# Minibinder design against a tetratricopeptide repeat-containing protein

The target is a tetratricopeptide repeat-containing protein from Flavobacteriaceae.

Target sequence: MNREDFFESLDADNPPEDFAPALKVLWHDAQEDWEAAHDIAQDMPDNLGSWLHGYLHLKEGDRWNAAYWYRQANQPFPESGITAEFDRLLEYLLNT

Starting minibinder, 91 residues: SRFAGLFEVEEIRVRLATPADLARPRGLPEIAEDEEGPVVTAYARDEEGLVVEVRVRPIPQDGEVDVEFSAAQATDYARELLRAVRRLLDQ

Predicted structure:
């Protein structure tokens, strides 16, 4: 699927059932449902889960927690705004 | 729970925010050590001035203590407690 398909999916009440967990995190984040996004991300055991987890803490202003999870993800701590990081995550997920 | 086995909870405080809480960077844990070993204090607060403060002792995983991991998890635990308390207060 592409970027346009992702944003079109936001018209539904629920994320598409065939979205991988990481895409469901971004789907809930785009719906401004931080708690739903966080619940999924914190239960993901891999580096991608850590990256999403760190992003969500960054969005809340929890910089110590965000930095911790970015280190676990082996991802650079973002110097751009939260919108740019969302785009970076979405592009990563759509190209893998 | 997702926190089971990660740490032993020694104390939970639910209270109003103080000026010190507002001056502390959001979500910053306090890591200390006493005669029994490392201890972590984690905080969560909301816009209405409620604070959940938890003090925990990391439980060794495979014989090792990862204090930073425990602190990150304790912060998420404090947030879950705050969410639960807020729900009770809002009903």
């Amino acid at each position: 699927m592409n970027r346009e398909d992702f944003f079109e999916s936001l018209d539904a009440d629920n994320p598409p059932e065939d979205f991988a967990p990481a895409l469901k995190v971004l789907w809930h984040d785009a719906q401004e449902d931080w708690e739903a996004a966080h619940d999924i991300a914190q239960d993901m055991p891999d580096n991608l889960g850590s990256w999403l987890h760190g992003y969500l803490h960054l969005k809340e202003g929890d910089r110590w927690n965000a930095a911790y999870w970015y280190r676990q993800a082996n991802q650079p701590f973002p110097e751009s705004g939260i919108t740019a990081e969302f785009d970076r995550l979405l592009e990563y997920l759509l190209n893998t | 729970s997702r926190f089971a086995g990660l740490f032993e909870v020694e104390e939970i405080r639910v209270r109003l925010a103080t000026p010190a809480d507002l001056a502390r960077p959001r979500g910053l844990p306090e890591i200390a050590e006493d005669e029994e070993g490392p201890v972590v204090t984690a905080y969560a607060r909301d816009e209405e001035g409620l604070v959940v403060e938890v003090r925990v002792r990391p439980i060794p995983q495979d014989g090792e203590v990862d204090v930073e991991f425990s602190a990150a998890q304790a912060t998420d635990y404090a947030r879950e407690l705050l969410r639960a308390v807020r729900r009770l207060l809002d009903q």

The target site is largely helical. It includes aromatic residues (Trp34, Trp64, Tyr68, Trp69), histidines (His38, His53, His57), acidic residues (Glu35, Asp39, Asp43, Glu60, Asp62), and Gln42, Gly61, Asn65 and Arg71. The binder meets it with its second helix and with loop residues.

All structures and outcomes here are model predictions, and experiments might show different effects. Every replacement is made in the binder, and each trial builds on and is compared with the running best.

## The second helix and flanking loops

Trial 1 changes Arg2 to Asn and Arg79 to Lys, and the predicted interface is plausibly less stable. Loop residue Arg2 packs against target Gln42 and forms a salt bridge with Asp43, whereas Asn makes no lasting contact. On the second helix, Lys79 keeps the bridge to target Glu60 and adds His57 and Asp62, but leaves Trp34. Binder Gly27 also loses its backbone hydrogen bond to target Asn65. The starting design stays.

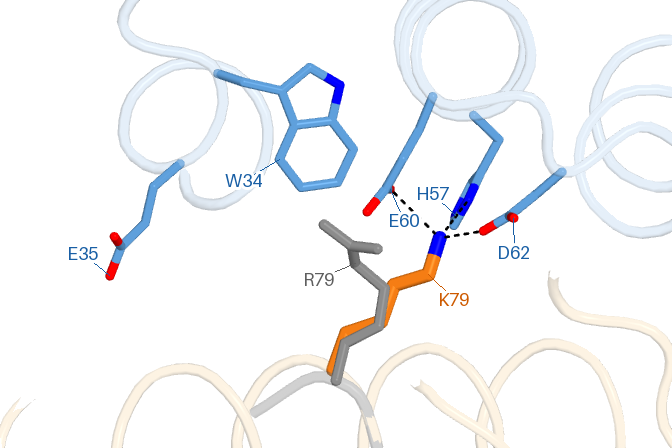
Arg79 to Lys near target Trp34, Glu35, His57, Glu60 and Asp62, with the old side chain gray, the new one orange and target residues blue. Each close-up shows one of several predicted models, with close polar atoms joined by dashes; the text goes by what most predictions agree on, which may be fewer bonds.

Trial 2 changes Leu28 to Arg and Arg83 to Leu, and the predicted hold on the target is much looser. Loop position 28 still rests on target Trp64. Leu83, on the second helix, touches target Glu35 but cannot make arginine's salt bridges to Glu35 and Asp39. The Arg2 bridge and Gly27 hydrogen bond also disappear, so lost polar pairing may contribute. Neither replacement is kept.

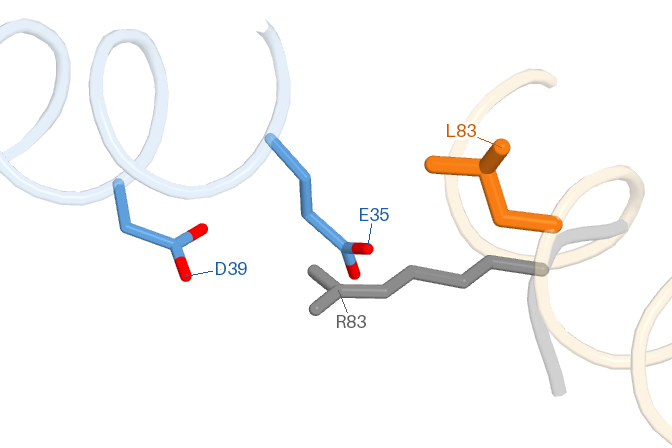
Arg83 to Leu, with target Glu35 and Asp39.

Trial 3, Gln73 to Arg with Arg79 to Tyr, yields a binder predicted to be tighter. Gln73 only grazes target Trp69, while the longer Arg lies against it and hydrogen-bonds to Gln42. Tyr79 gives up target Trp34 and the Glu60 salt bridge to pack against His57, a suitable partner for an aromatic ring. Binder Arg26 gains a hydrogen bond to the Glu60 backbone. The two replacements' contributions cannot be separated, and both enter the running best.

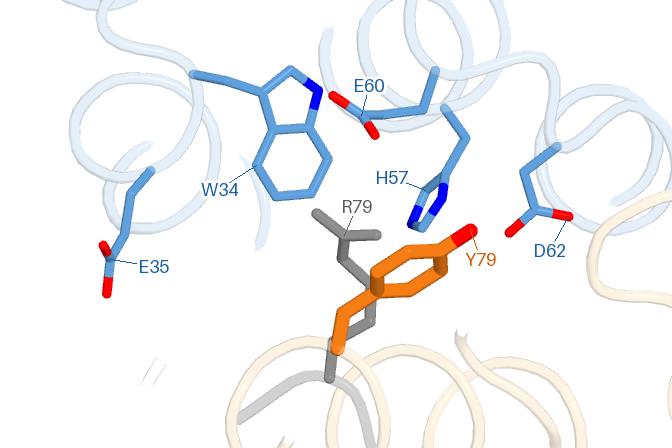
Arg79 to Tyr, with target Trp34, Glu35, His57, Glu60 and Asp62.

In trial 4, Ser70 to Val and Arg73 to Leu strongly disfavor predicted binding. Position 70, on the second helix, has no stable target contact in either form. Leu73 retains target Trp69 but cannot hydrogen-bond to Gln42, suggesting that arginine's polar tip matters, although Val70 could act indirectly. New packing of binder Arg26 and Tyr79 on target Asp62 does not compensate, and the pair is dropped.

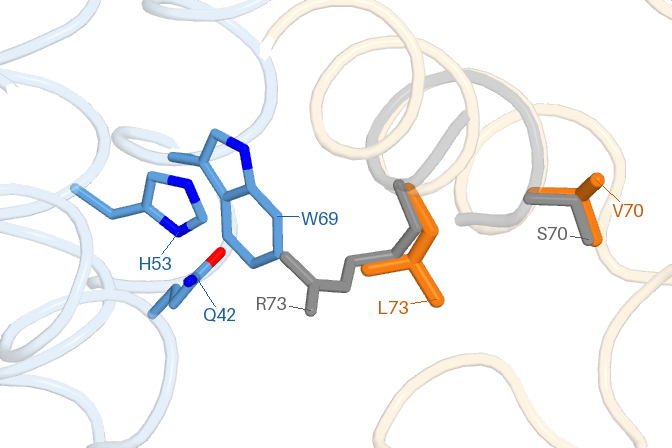
Arg73 to Leu and Ser70 to Val, with target Gln42, His53 and Trp69.

## Contacts around the target's Glu60–Asp62 segment

According to the model, Gly27 to Phe and Tyr79 to Arg in trial 5 likely diminish binding substantially. Phe27 trades glycine's backbone hydrogen bond to target Asn65 for packing on Asp62. Arg79 leaves target His57 for Trp34 and salt bridges with Glu35 and Glu60. Binder Arg26, Ala71 and Thr75 lose their contacts with target Glu60, Trp64 and Asn65, respectively, which hints at a shifted fit. The running best stands.

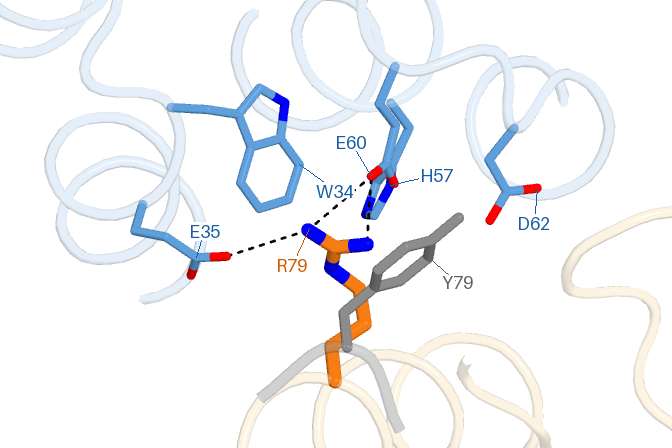
Tyr79 to Arg, with target Trp34, Glu35, His57, Glu60 and Asp62.

After Phe69 to Val and Tyr79 to Lys in trial 6, the modelled interface is plausibly far less stable. Phe69, on the second helix, covers target Tyr68 and Trp69, but the smaller Val only brushes Tyr68. Lys79 hydrogen-bonds to target His57 and pairs with Glu60 and Asp62, while binder Arg26 and Arg73 lose their hydrogen bonds. The added charge pairs apparently cannot offset these losses, and neither replacement is retained.

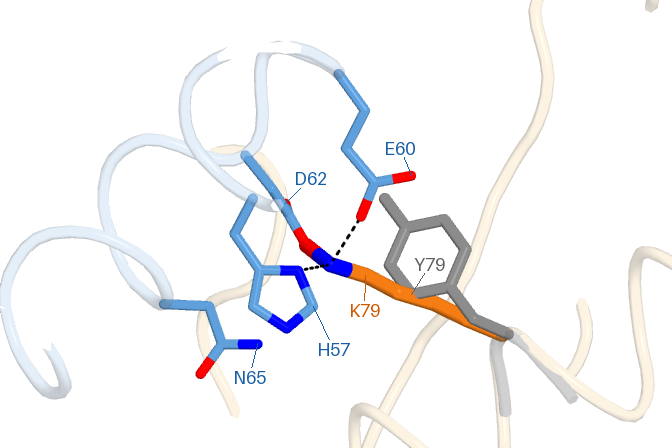
Tyr79 to Lys, with target His57, Glu60, Asp62 and Asn65.

## Along the second helix

Trial 7 changes Glu68 to Gln, Ala71 to Gly and Arg83 to Asn. The predicted hold is much looser, and the model cannot place the variant reliably, so its contacts are unknown. Gln lacks the charge that pairs Glu68 with target Arg71, Gly removes the methyl group against Trp64 and may loosen the helix, and Asn shortens the reach toward Glu35. Any of these could matter, and all are discarded.

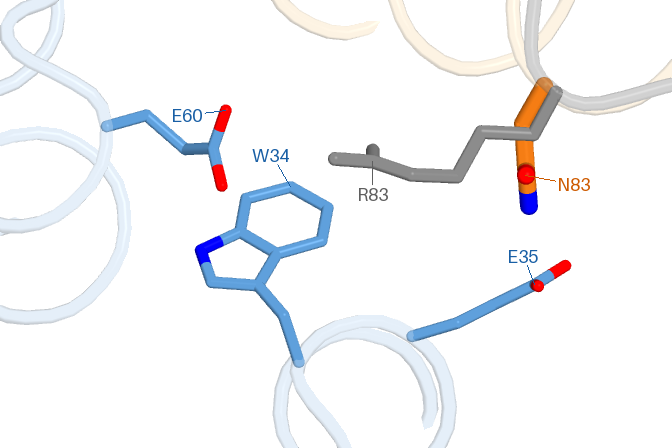
Arg83 to Asn, overlaid on the earlier design's pose, with target Trp34, Glu35 and Glu60.

Trial 8, Arg73 to Gln with Thr75 to Ser, yields a much looser binder in the prediction. Gln73 loses the hydrogen bond to target Gln42 and most contact with Trp69. Ser75, lacking threonine's methyl group, hydrogen-bonds to target Asn65 instead of packing on it. The result fits a useful role for Arg73, though Ser75 may share responsibility. The running best is unchanged.

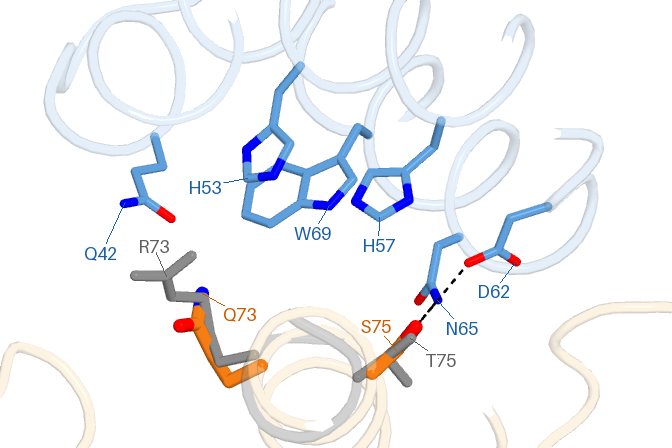
Thr75 to Ser and Arg73 to Gln, with target Gln42, His53, His57, Asp62, Asn65 and Trp69.

## The binder's loops and the edges of the site

In trial 9, Arg2 to Leu, Arg26 to His and Gly27 to Asn favor predicted binding. Leu2 keeps the packing on target Gln42 without the Asp43 bridge. Loop residue His26 stays on target Gly61 but loses the Glu60 backbone hydrogen bond. Asn27 replaces glycine's bond to target Asn65 with packing and a hydrogen bond to Asp62, whose carboxylate suits an amide donor. Binder Tyr79 also settles against Asp62, while Arg73 loses its earlier bond to Gln42. A better fit around Asp62 may explain the gain, and all three replacements join the running best.

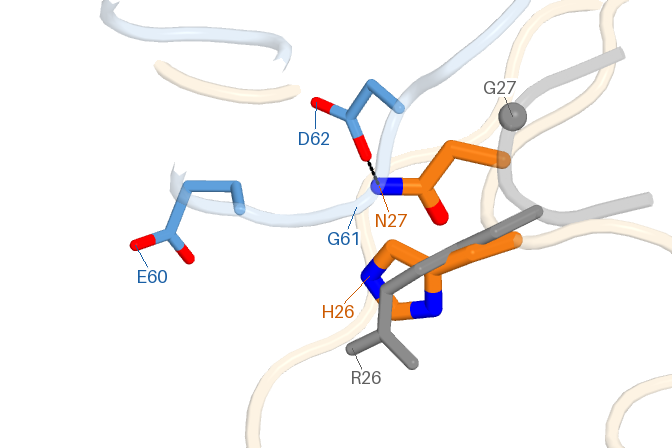
Arg26 to His and Gly27 to Asn, with target Glu60, Gly61 and Asp62.

The model indicates that Leu2 to Tyr and Glu68 to Ala in trial 10 likely diminish binding sharply. Tyr2 does not maintain contact with target Gln42. Ala68 still touches target Tyr68 but loses Trp64 and the Arg71 salt bridge, consistent with a need for glutamate's length and charge. A new bridge from binder Arg87 to target Glu35 is not enough, and the pair is set aside.

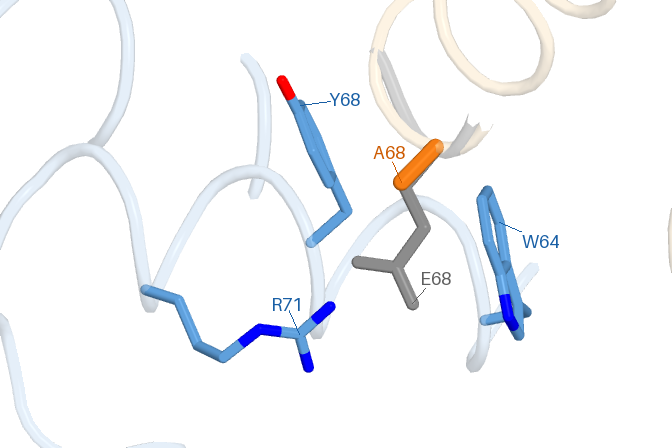
Glu68 to Ala, with target Trp64, Tyr68 and Arg71.

With Leu2 to Met and Arg83 to Gln in trial 11, the predicted interface is plausibly about as stable as before. Met2 packs on target Gln42 as Leu does. Gln83 keeps contact with target Glu35 but loses the Asp39 bridge, perhaps offset by a bridge from binder Arg87 to Glu35. A charge at position 83 thus seems dispensable in this setting. The running best keeps Leu2 and Arg83.

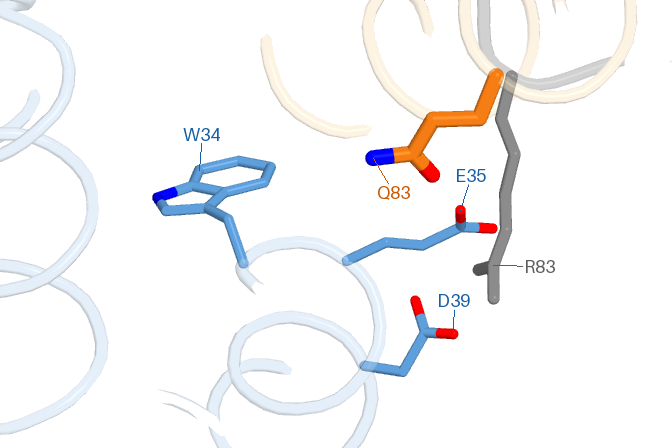
Arg83 to Gln, with target Trp34, Glu35 and Asp39.

## The target's aromatic and histidine surfaces

Trial 12 changes Ala71 to Tyr and Ala72 to Tyr. The predicted hold is much looser, with no dependable placement of the binder. In the running best, Ala71 sits against target Trp64, and Ala72 against Tyr68 and Trp69. Such close packing probably leaves no room for two large rings, so both alanines stay.

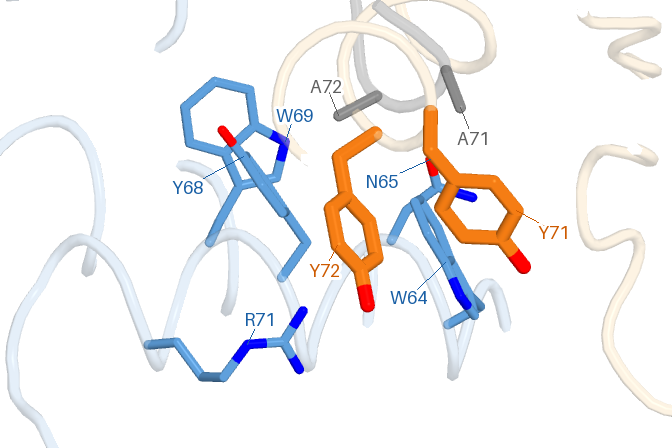
Ala71 to Tyr and Ala72 to Tyr, overlaid on the earlier design's pose, with target Trp64, Asn65, Tyr68, Trp69 and Arg71.

Trial 13, combining Arg73 to Glu, Asp76 to Ala and Arg86 to His, yields a far looser predicted binder whose position is uncertain. In the running best, these helix residues all make polar contacts: Arg73 with the backbone of target Gln42, Asp76 with His38, His53 and His57, and Arg86 with Glu35. Ala cannot accept the histidines' hydrogen bonds, and the other two replacements remove positive charge near an acidic surface. No single cause can be identified, and none is carried forward.

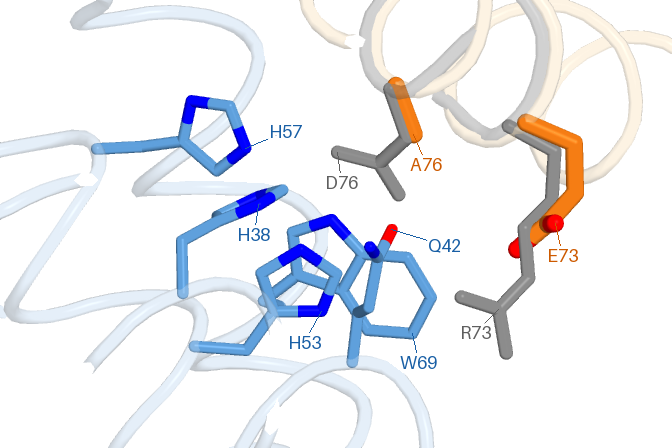
Asp76 to Ala and Arg73 to Glu, overlaid on the earlier design's pose, with target His38, Gln42, His53, His57 and Trp69.

## The target's acidic residues

In trial 14, Asn27 to Ile, Leu28 to Ile and Tyr79 to Phe strongly disfavor predicted binding. Ile27 and Phe79 still touch target Asp62, but neither can hydrogen-bond to it as Asn and Tyr do. Phe79 also leaves target Trp34 and His57, and Ile28 makes only slight contact with Trp64. Contacts elsewhere shift in both directions. Crowding a carboxylate with nonpolar groups may be costly, and the running best stands.

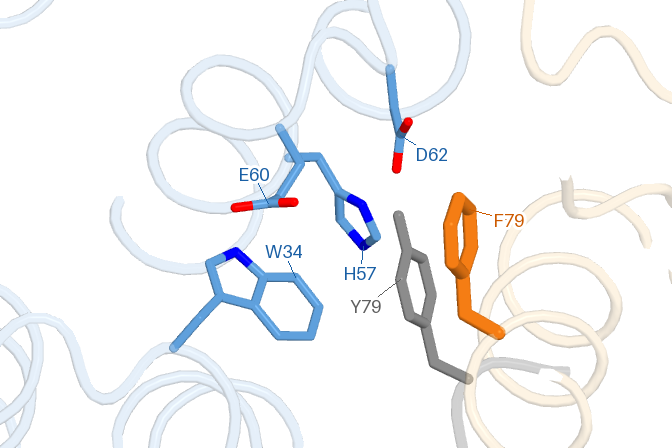
Tyr79 to Phe, with target Trp34, His57, Glu60 and Asp62.

By the model's estimate, Leu16 to Arg, Ala23 to Leu and Tyr79 to Arg in trial 15 likely diminish binding greatly. Positions 16, in the first strand, and 23, in the first helix, make no sustained target contact but could affect the fold. Arg79 keeps target Trp34 and bridges to Glu60, yet leaves His57 and Asp62. Binder Asn27 also lets go of Asp62, which His26 now touches. Losing the hydrogen bonds to Asp62 is again a possible cause, and the replacements are dropped.

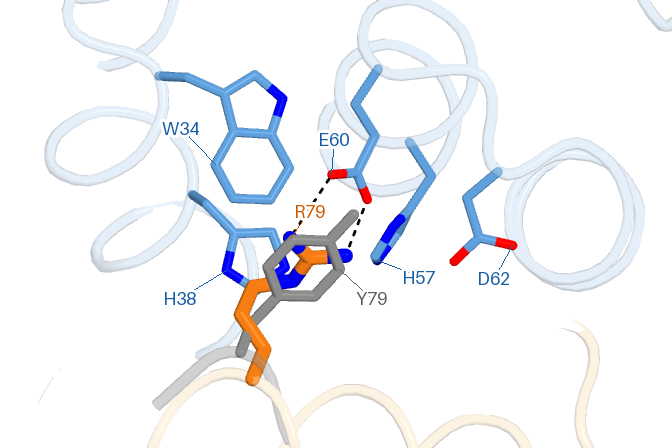
Tyr79 to Arg, with target Trp34, His38, His57, Glu60 and Asp62.

After Glu80 to Arg and Arg83 to Glu in trial 16, the predicted interface is plausibly much less stable. Arg80 removes a like-charge approach to target Asp39, but it loses the Gln42 hydrogen bond and only skims the surface. Glu83 replaces a salt bridge with likely repulsion from target Glu35 and Asp39. Binder Asn27, Thr75 and Tyr79 also lose hydrogen bonds. The swap is not kept.

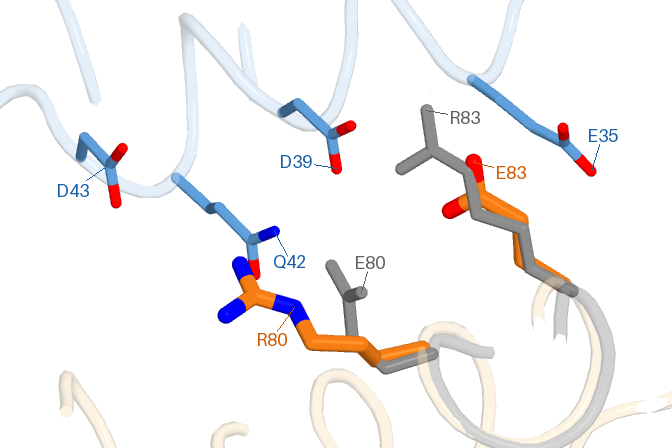
Arg83 to Glu and Glu80 to Arg, with target Glu35, Asp39, Gln42 and Asp43.

## The resulting interface

The best design overall comes from trial 9 and carries Arg2 to Leu, Arg26 to His, Gly27 to Asn, Gln73 to Arg and Arg79 to Tyr. It is predicted to bind far better than the start, with a confidently modelled interface.

Final sequence: SLFAGLFEVEEIRVRLATPADLARPHNLPEIAEDEEGPVVTAYARDEEGLVVEVRVRPIPQDGEVDVEFSAARATDYAYELLRAVRRLLDQ

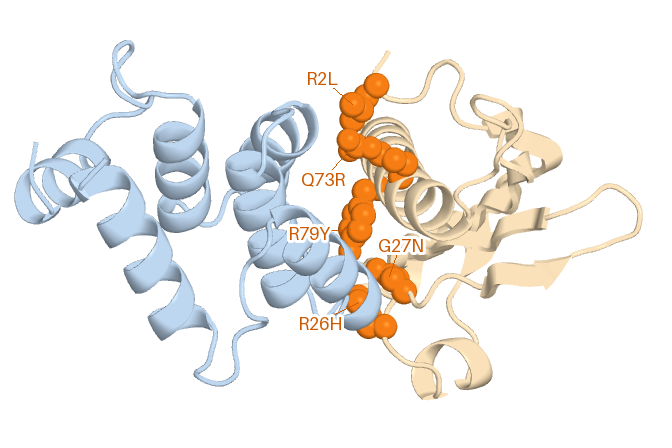
The final complex, with the target pale blue, the binder pale orange and side chains that differ from the start as orange spheres.

Because every trial combines replacements, preferences at single positions are inferences. Against the target's aromatic surface, the predictions favor small alanines at binder positions 71 and 72, flanked by Leu28, Phe69 and a Glu68 that also pairs with target Arg71. They favor polar partners elsewhere: binder Asp76 for the histidines, Thr75 for Asn65, a long Arg73 for Trp69 and Gln42, and Asn27 and Tyr79 as hydrogen-bond donors to Asp62. Leu or Met serves at binder position 2, and Arg or Gln at 83.

The predictions argue against bulky rings at binder positions 71 and 72, shortened side chains at 68 and 69, purely nonpolar groups beside target Asp62, and added negative charge facing Glu35 and Asp39. Despite the acidic surroundings, they also favor designs with Tyr at position 79 over those with salt-bridging Arg or Lys.